Sequence changes in a nanobody against a Sediminibacterium lipocalin-like protein

The target is a lipocalin-like protein from Sediminibacterium.

Target sequence: MRKEIYIICSLLISLTYSLESKSQQIQSERKLITGTWVSTEGDWTFTFENDSICKEFLVKKLQGKYLYKITSANSYCGKLSQVDVNDKTISYLQLNNVETKEITCYENNGVSKTTLSITEYMMPEAALFKRKLISKKGK

Starting nanobody, numbered sequentially along the chain: QVQLQESGGGLVQAGGSLRLSCAASGSGFSEYRMGWYRQAPGKQRELVAVIYKSYTNYADSVKGRFTISRDNAKNTVYLQMDSLRPEDTAVYYCNAKRPRYAGVNYWGQGTQVTVSS

The two are predicted to dock like this:
Amino acid sequence: MRKEIYIICSLLISLTYSLESKSQQIQSERKLITGTWVSTEGDWTFTFENDSICKEFLVKKLQGKYLYKITSANSYCGKLSQVDVNDKTISYLQLNNVETKEITCYENNGVSKTTLSITEYMMPEAALFKRKLISKKGK
Amino acid sequence: QVQLQESGGGLVQAGGSLRLSCAASGSGFSEYRMGWYRQAPGKQRELVAVIYKSYTNYADSVKGRFTISRDNAKNTVYLQMDSLRPEDTAVYYCNAKRPRYAGVNYWGQGTQVTVSS
Repeated sequence: MRKEIYIICSLLISLTYSLESKSQQIQSERKLITGTWVSTEGDWTFTFENDSICKEFLVKKLQGKYLYKITSANSYCGKLSQVDVNDKTISYLQLNNVETKEITCYENNGVSKTTLSITEYMMPEAALFKRKLISKKGK
Repeated sequence: QVQLQESGGGLVQAGGSLRLSCAASGSGFSEYRMGWYRQAPGKQRELVAVIYKSYTNYADSVKGRFTISRDNAKNTVYLQMDSLRPEDTAVYYCNAKRPRYAGVNYWGQGTQVTVSS
């Protein structure tokens, strides 16, 4: 009786803890992705602001405005990619074009204070970005 | 601007084959990622296959049965569909975009593929 209750409680606690860890990972990635990112090639820029707005620039020209999300494997992008929805290491950058309503999915290979790496769904190569440093006030 | 026109759709029995073609106009065809999408009634449009230069990739549901290819001299992309099943019934759309960017997609008008049992 007590052993069975302990086992059931342990399983429920483990499941709850796992869901909280994934939520914390997503929130951390959302915080880290905020700001301006310039591709290592220098002509492709993303900005992420207000926890929801992304702008894409190519050669300094605005290409699109998006609502963005950082999502888990159990999401539109995860299901489209046919990955294990329980894989806790996978997250996606989802961009919903505000004008066309089209959705673009990037696998989030990693985001840190200085670097962002993403791979467009079904494409072979990662795109690498460096965070654009905020200039100190001056002229 | 890129304009796309699909052809080659039709009615085919299960187990049969079709070859779809997509003619593209505009400059820079060889630098575009080309793709095929499909949409069945009441479902969301889904990506079937992509080709970028020599790289190809497929949705799991069509791997081993469908083959995407391109001919840059003719500005044309193809989808060879073999071992067709009733669940492959859909409108098939050709797609072009610059690779990696989320920017603007270009779409054809679609071609109907119907697979009867």

All structures and outcomes described here come from computational prediction rather than measurement.

1. The predicted effect of R100S on binding is positive. In the binder's CDR3 loop, R100 forms a salt bridge with target E41, rests against W44, and hydrogen-bonds through its backbone to target Y106 and E120. Serine keeps all of this except the salt bridge, which suggests that the backbone's placement matters more than the charge pair. Elsewhere, binder D60 gains a hydrogen bond to target Q82 and binder R98 meets target L58, while binder N105 loses its bond to target E102. This variant becomes the parent sequence.

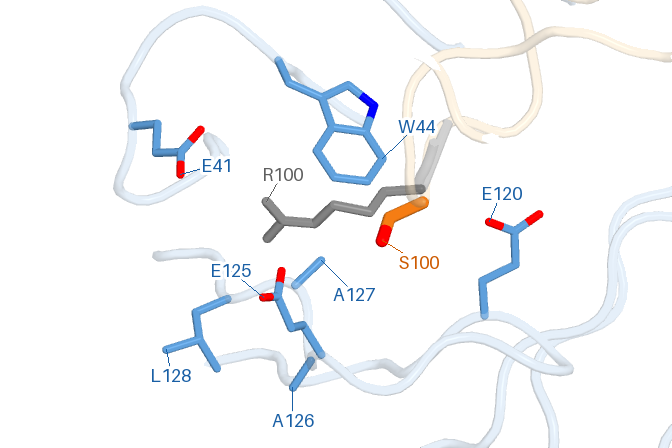
R100S beside target E41, W44 and E120, with the old side chain gray, the new one orange and target residues blue. Only one of the repeated predictions is pictured each time, with dashes for its possible hydrogen bonds; some don't hold up in repeat predictions, and the text doesn't count them.

2. The G103M mutant is expected to bind the target more tightly than the parent sequence. This CDR3 glycine makes backbone hydrogen bonds to target E56 and Y66. Methionine retains both and lays its side chain against target Q63, so the gain may come from covering more surface without disturbing the backbone. Binder R45 also acquires a salt bridge with target E102, while binder R98 loses its packing against target L58. G103M is carried forward.

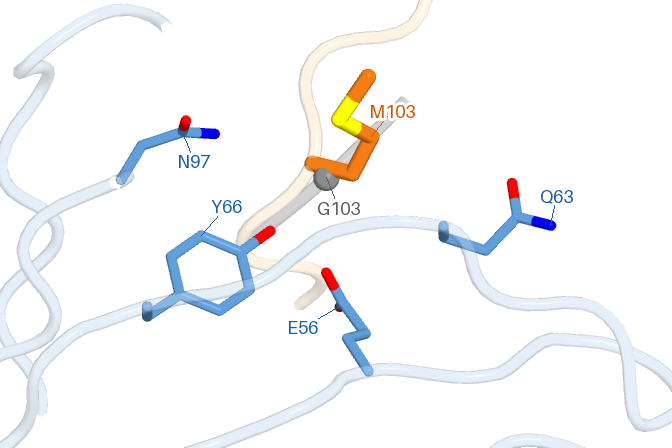
G103M with target E56, Q63 and Y66.

3. R33V, Y58F and S100N together give a much worse predicted binder. In CDR1, valine gives up R33's salt bridge with target E120 and its contact with M123, meeting target P124 instead. CDR2 position 58 only grazes target M122 with either ring. The binder shifts, and its residue 100 trades its earlier contacts for a hydrogen bond to target E125, while binder Y101 leaves target W44. No single change can be blamed, and none is kept.

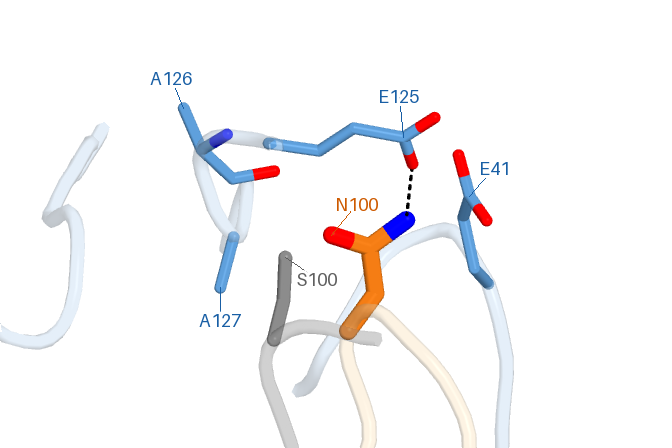
S100N near target E41, E125 and A127, with the old binder overlaid on the new pose.

4. P99L is flagged as probably far looser in predicted binding than the parent sequence. The CDR3 proline makes only glancing contact with target E120 and M123, whereas leucine lies against target E41 in a shifted pose. Binder S100 loses its backbone bonds to target Y106 and E120. A plausible reading is that proline's rigid ring holds the loop in shape for its neighbor. The change is dropped.

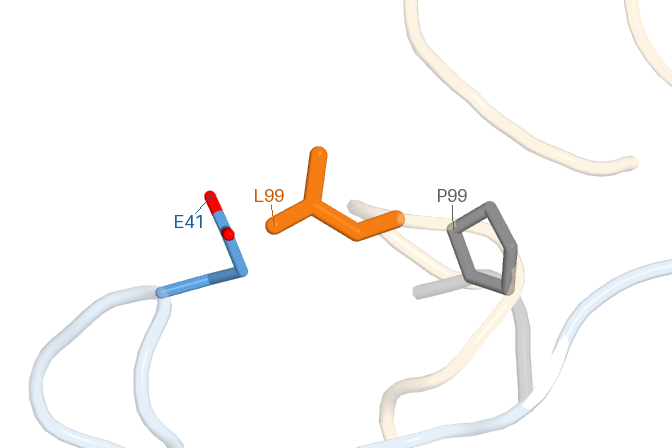
P99L and target E41, with the old binder overlaid on the new pose.

5. Y58F, P99L and S100N together amount to a large downgrade in modelled binding. Binder F58 stays at the fringe of target M122, and binder L99 now contacts target M123. Binder N100 touches target W44 and hydrogen-bonds to E41, but the backbone bonds to target Y106 and E120 are again missing. Binder N57 also loses its bond to target M122. P99L may contribute, given its effect alone in round 4. The parent sequence stands.

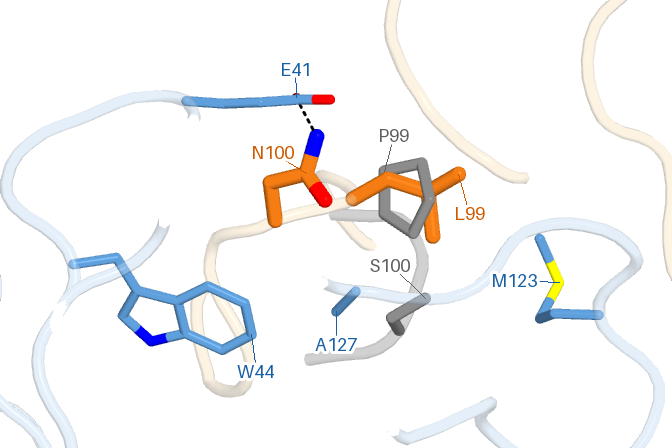
S100N and P99L near target E41, W44 and M123, with the old binder overlaid on the new pose.

6. The variant carrying Y52I, Y58F and S100N is predicted to be a stronger binder than the parent sequence. In CDR2, Y52 only skims target M123, whereas the branched, nonpolar isoleucine fits against both M123 and P124. Binder F58 remains peripheral. Binder N100 preserves serine's contacts, reaches target M123 and A127, and adds hydrogen bonds to the backbone of target E120 and E125, a role that suits a short amide. Binder V50 gains contact with target M123, and binder R33 loses its salt bridge with target E120. Y58F and S100N also appear in rounds 3 and 5, so the accompanying changes evidently matter, but individual contributions are not isolated. All three changes enter the parent sequence.

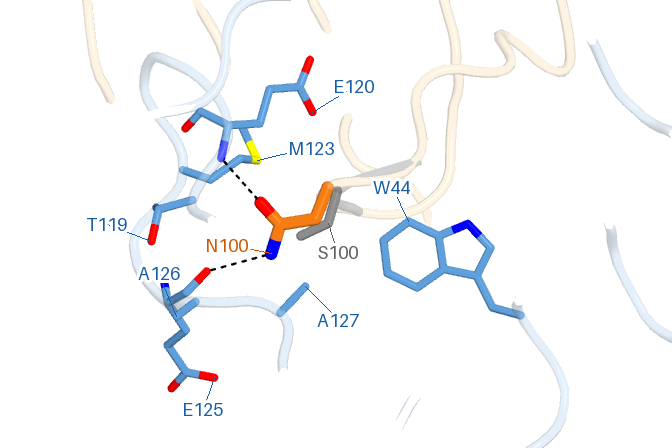
S100N among target W44, E120, M123, E125 and A127.

7. The combined effect of N100R, Y101R and A102P on predicted binding is strongly negative. Alongside N100's network, binder Y101 normally lies against target W44 and L58, while binder A102 contacts target Y66 and T104 and bonds through its backbone to target E56 and Y106. The variant cannot be placed reliably, so its contacts are unknown. Two long, charged side chains and a proline, which lacks a backbone NH, plausibly disrupt this closely fitted segment. The changes are discarded.

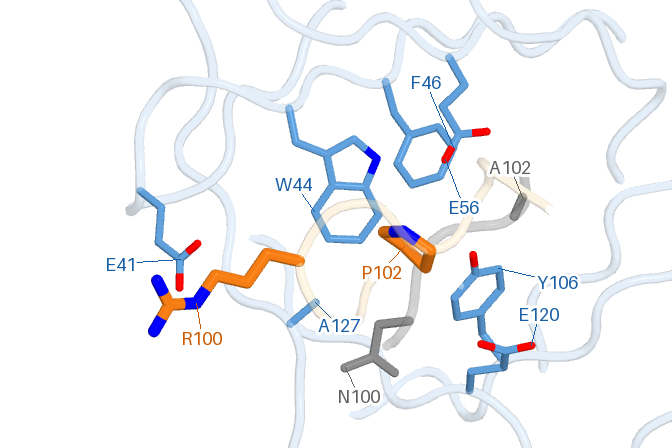
N100R and A102P near target W44, E56, Y106 and E120, with the variant superimposed on the earlier pose.

8. The R98Y mutant is expected to bind far less tightly than the parent sequence. This CDR3 position is marginal to the interface, with arginine brushing target L58 and tyrosine brushing target W44. Nevertheless the pose moves, binder R45 loses its salt bridge with target E102, and binder I52 comes off target M123. The contacts at position 98 do not explain so large an effect. R98 is retained.

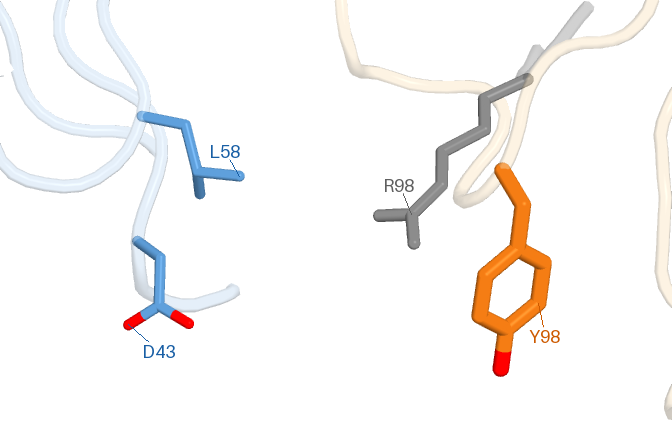
R98Y with target D43 and L58.

9. N57D yields a much worse binder in the model. In CDR2, N57 sits against target M122 and hydrogen-bonds to its backbone, while aspartate hardly reaches it. The two side chains are similar in size, but aspartate is charged and lacks the amide's hydrogen-bond donor, which may account for the loss. Binder V50 and I52 also lose their packing against target M123. The change is not kept.

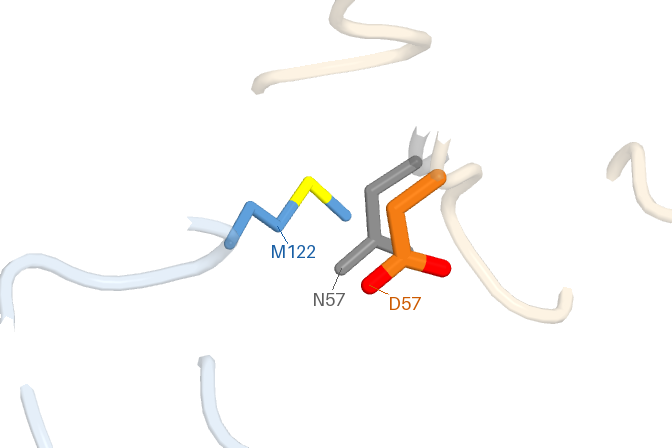
N57D beside target M122.

10. N57W is computed to be far looser than the parent sequence. No dependable pose emerges to compare with asparagine's hold on target M122. Tryptophan can donate a hydrogen bond, but its bulky ring probably cannot do so from the same place. Together with round 9, this suggests that the site needs both the size and the chemistry of asparagine, which stays.

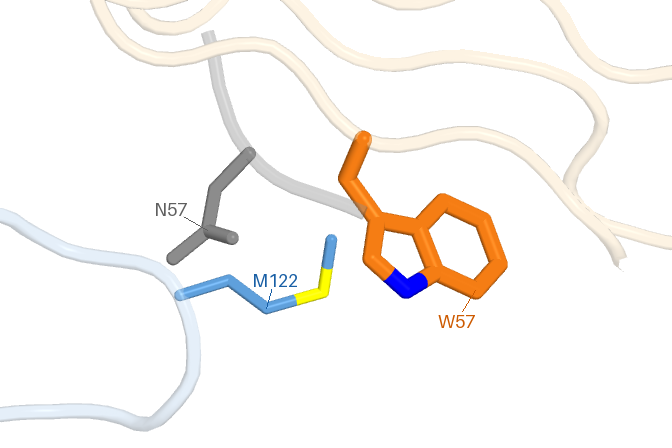
N57W beside target M122.

11. Y55L represents a large downgrade in predicted binding. The CDR2 tyrosine hydrogen-bonds to the backbone of target M122 and covers target M123 and P124. Leucine is hydrophobic but has neither the flat ring nor the hydroxyl, so nonpolar bulk alone appears insufficient. The variant's placement is too uncertain to assign contacts, and it is set aside.

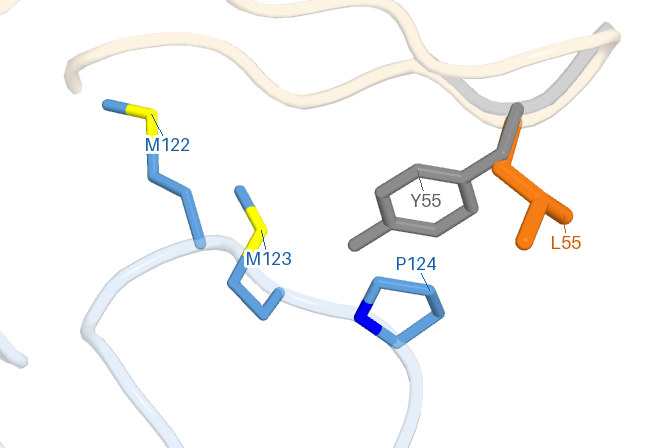
Y55L near target M122, M123 and P124, with the variant superimposed on the earlier pose.

12. The Y55A variant is modelled as a far weaker binder than the parent sequence. Alanine removes nearly all of the side chain that engages target M122 through P124, and again no reliable pose is found. Since a small replacement also fares badly, the loss of tyrosine's interactions is a likelier explanation for both rounds than crowding. Y55 is retained.

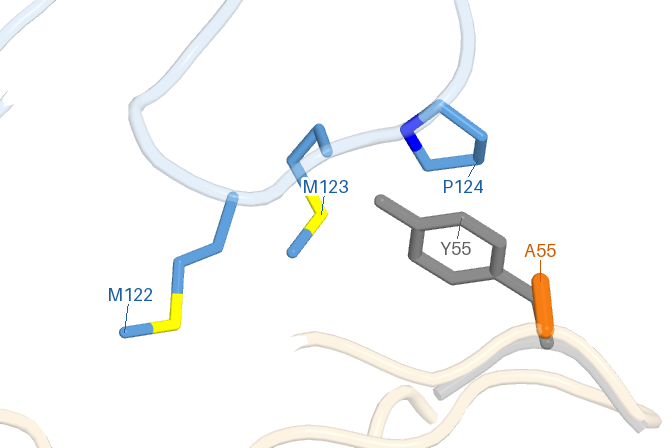
Y55A near target M122, M123 and P124, with the variant superimposed on the earlier pose.

13. The computed effect of Y101R on binding is strongly negative. The CDR3 tyrosine nestles against target W44 and L58, whereas arginine makes only faint contact with these and with target D43. Neighboring binder N100 also loses its packing against target W44 and M123. A flexible, charged side chain seems a poor substitute for a ring on this nonpolar patch. The change is dropped.

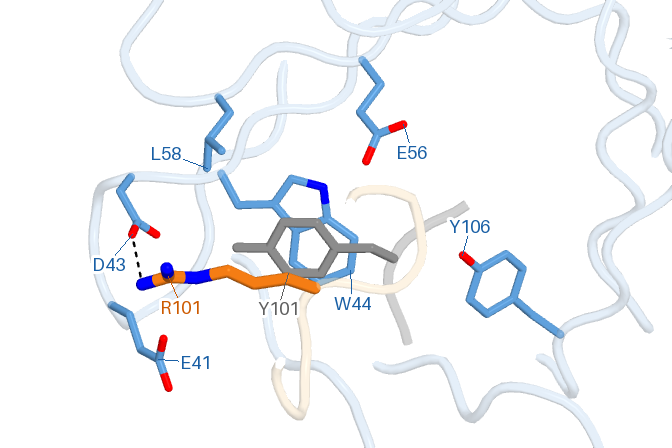
Y101R with target D43, W44 and L58.

14. The Y101N mutant is expected to hold the target far more weakly than the parent sequence does. Asparagine leaves target W44 and L58 for A127 as the binder repositions. Binder N100 loses its contact with target W44 and its backbone bond to target Y106. Both polar replacements thus unsettle the adjacent residue, suggesting that Y101 helps anchor the loop. The parent sequence is unchanged.

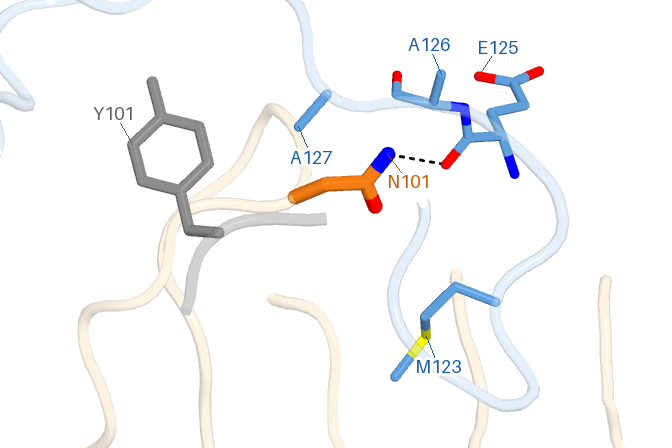
Y101N near target M123, E125 and A127, with the old binder overlaid on the new pose.

15. A59R, P99T and A102K together make a much worse predicted binder. In CDR2, R59 replaces slight contacts with target Y121 and M122 by a hydrogen bond to target Y76. In the shifted pose, however, neither T99 nor K102 of CDR3 has a stable partner, and A102's backbone bonds to target E56 and Y106 are gone. Lysine may be too large for alanine's site, and removing proline may loosen the loop, but these effects cannot be separated. None of the changes is kept.

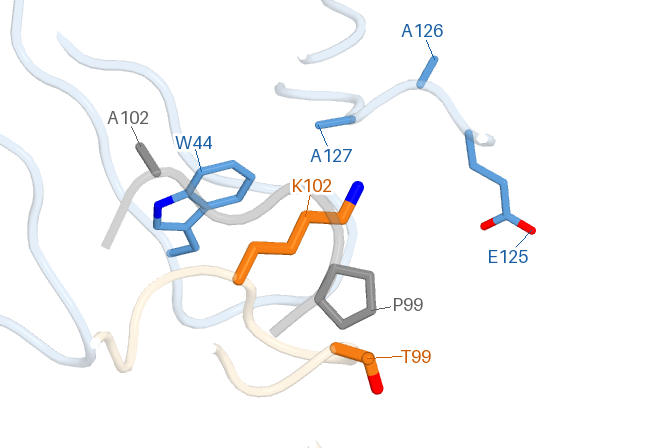
A102K and P99T near target W44, E125 and A127, with the old binder overlaid on the new pose.

16. N100R is flagged as far looser in predicted binding than the parent sequence. Restoring the starting arginine recovers the salt bridge with target E41 and keeps contact with W44, but forfeits the hydrogen bonds to target Y106, E120 and E125. Binder A102 also lifts away from target Y66 and T104. As in round 1, a compact polar residue appears to serve better than the charge pair. N100 stays.

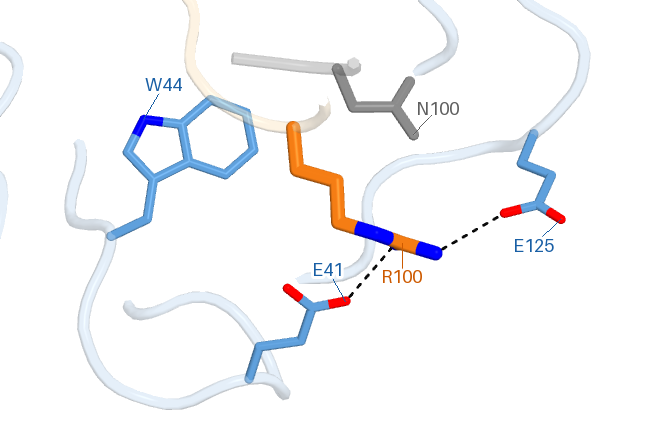
N100R near target E41, W44 and E125, with the old binder overlaid on the new pose.

The best design overall comes from round 6 and differs from the start by Y52I, Y58F, R100N (by way of serine) and G103M. It is predicted to bind far better than the starting nanobody, and its interface is modelled with confidence.

Final sequence: QVQLQESGGGLVQAGGSLRLSCAASGSGFSEYRMGWYRQAPGKQRELVAVIIKSYTNFADSVKGRFTISRDNAKNTVYLQMDSLRPEDTAVYYCNAKRPNYAMVNYWGQGTQVTVSS

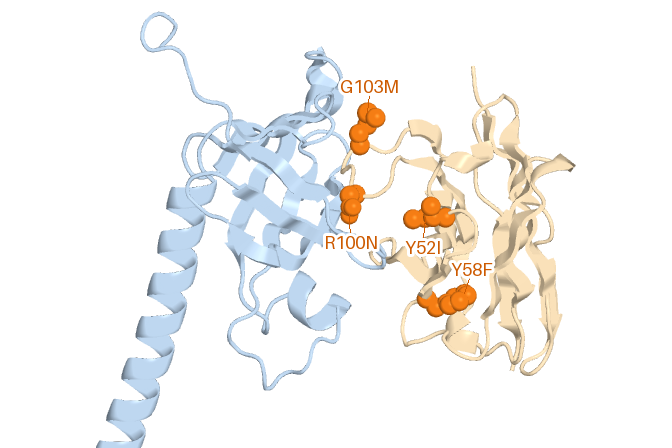
The final complex, with the target pale blue, the binder pale orange and the side chains that differ from the start as orange spheres.

The predictions favor a binder that holds this target through two regions. In CDR3, the backbone at positions 100, 102 and 103 bonds to target E56, Y66, Y106 and E120. The preferred side chains are proline at 99, a compact polar residue at 100, tyrosine at 101 against target W44 and L58, and methionine over glycine at 103. Alanine fits at 102, although it is never changed alone. In CDR2, the predictions favor tyrosine at 55 and asparagine at 57, both bonding to the backbone of target M122. Nonpolar V50 and I52 help cover target M122 through P124, though the separate value of I52, like that of F58, is unresolved.

Binder R45 and K97 add salt bridges with target E102 and E120, respectively, but charge pairs alone are a poor guide: the one between binder R33 and target E120 is absent from the best design and returns in several with far weaker predicted binding. The predictions disfavor trading backbone hydrogen bonds for a salt bridge at 100, removing the rings at 55 or 101, and placing an acid or a bulky ring at 57. They also favor keeping R98 and P99, which contact the target very little but may shape the loop that does.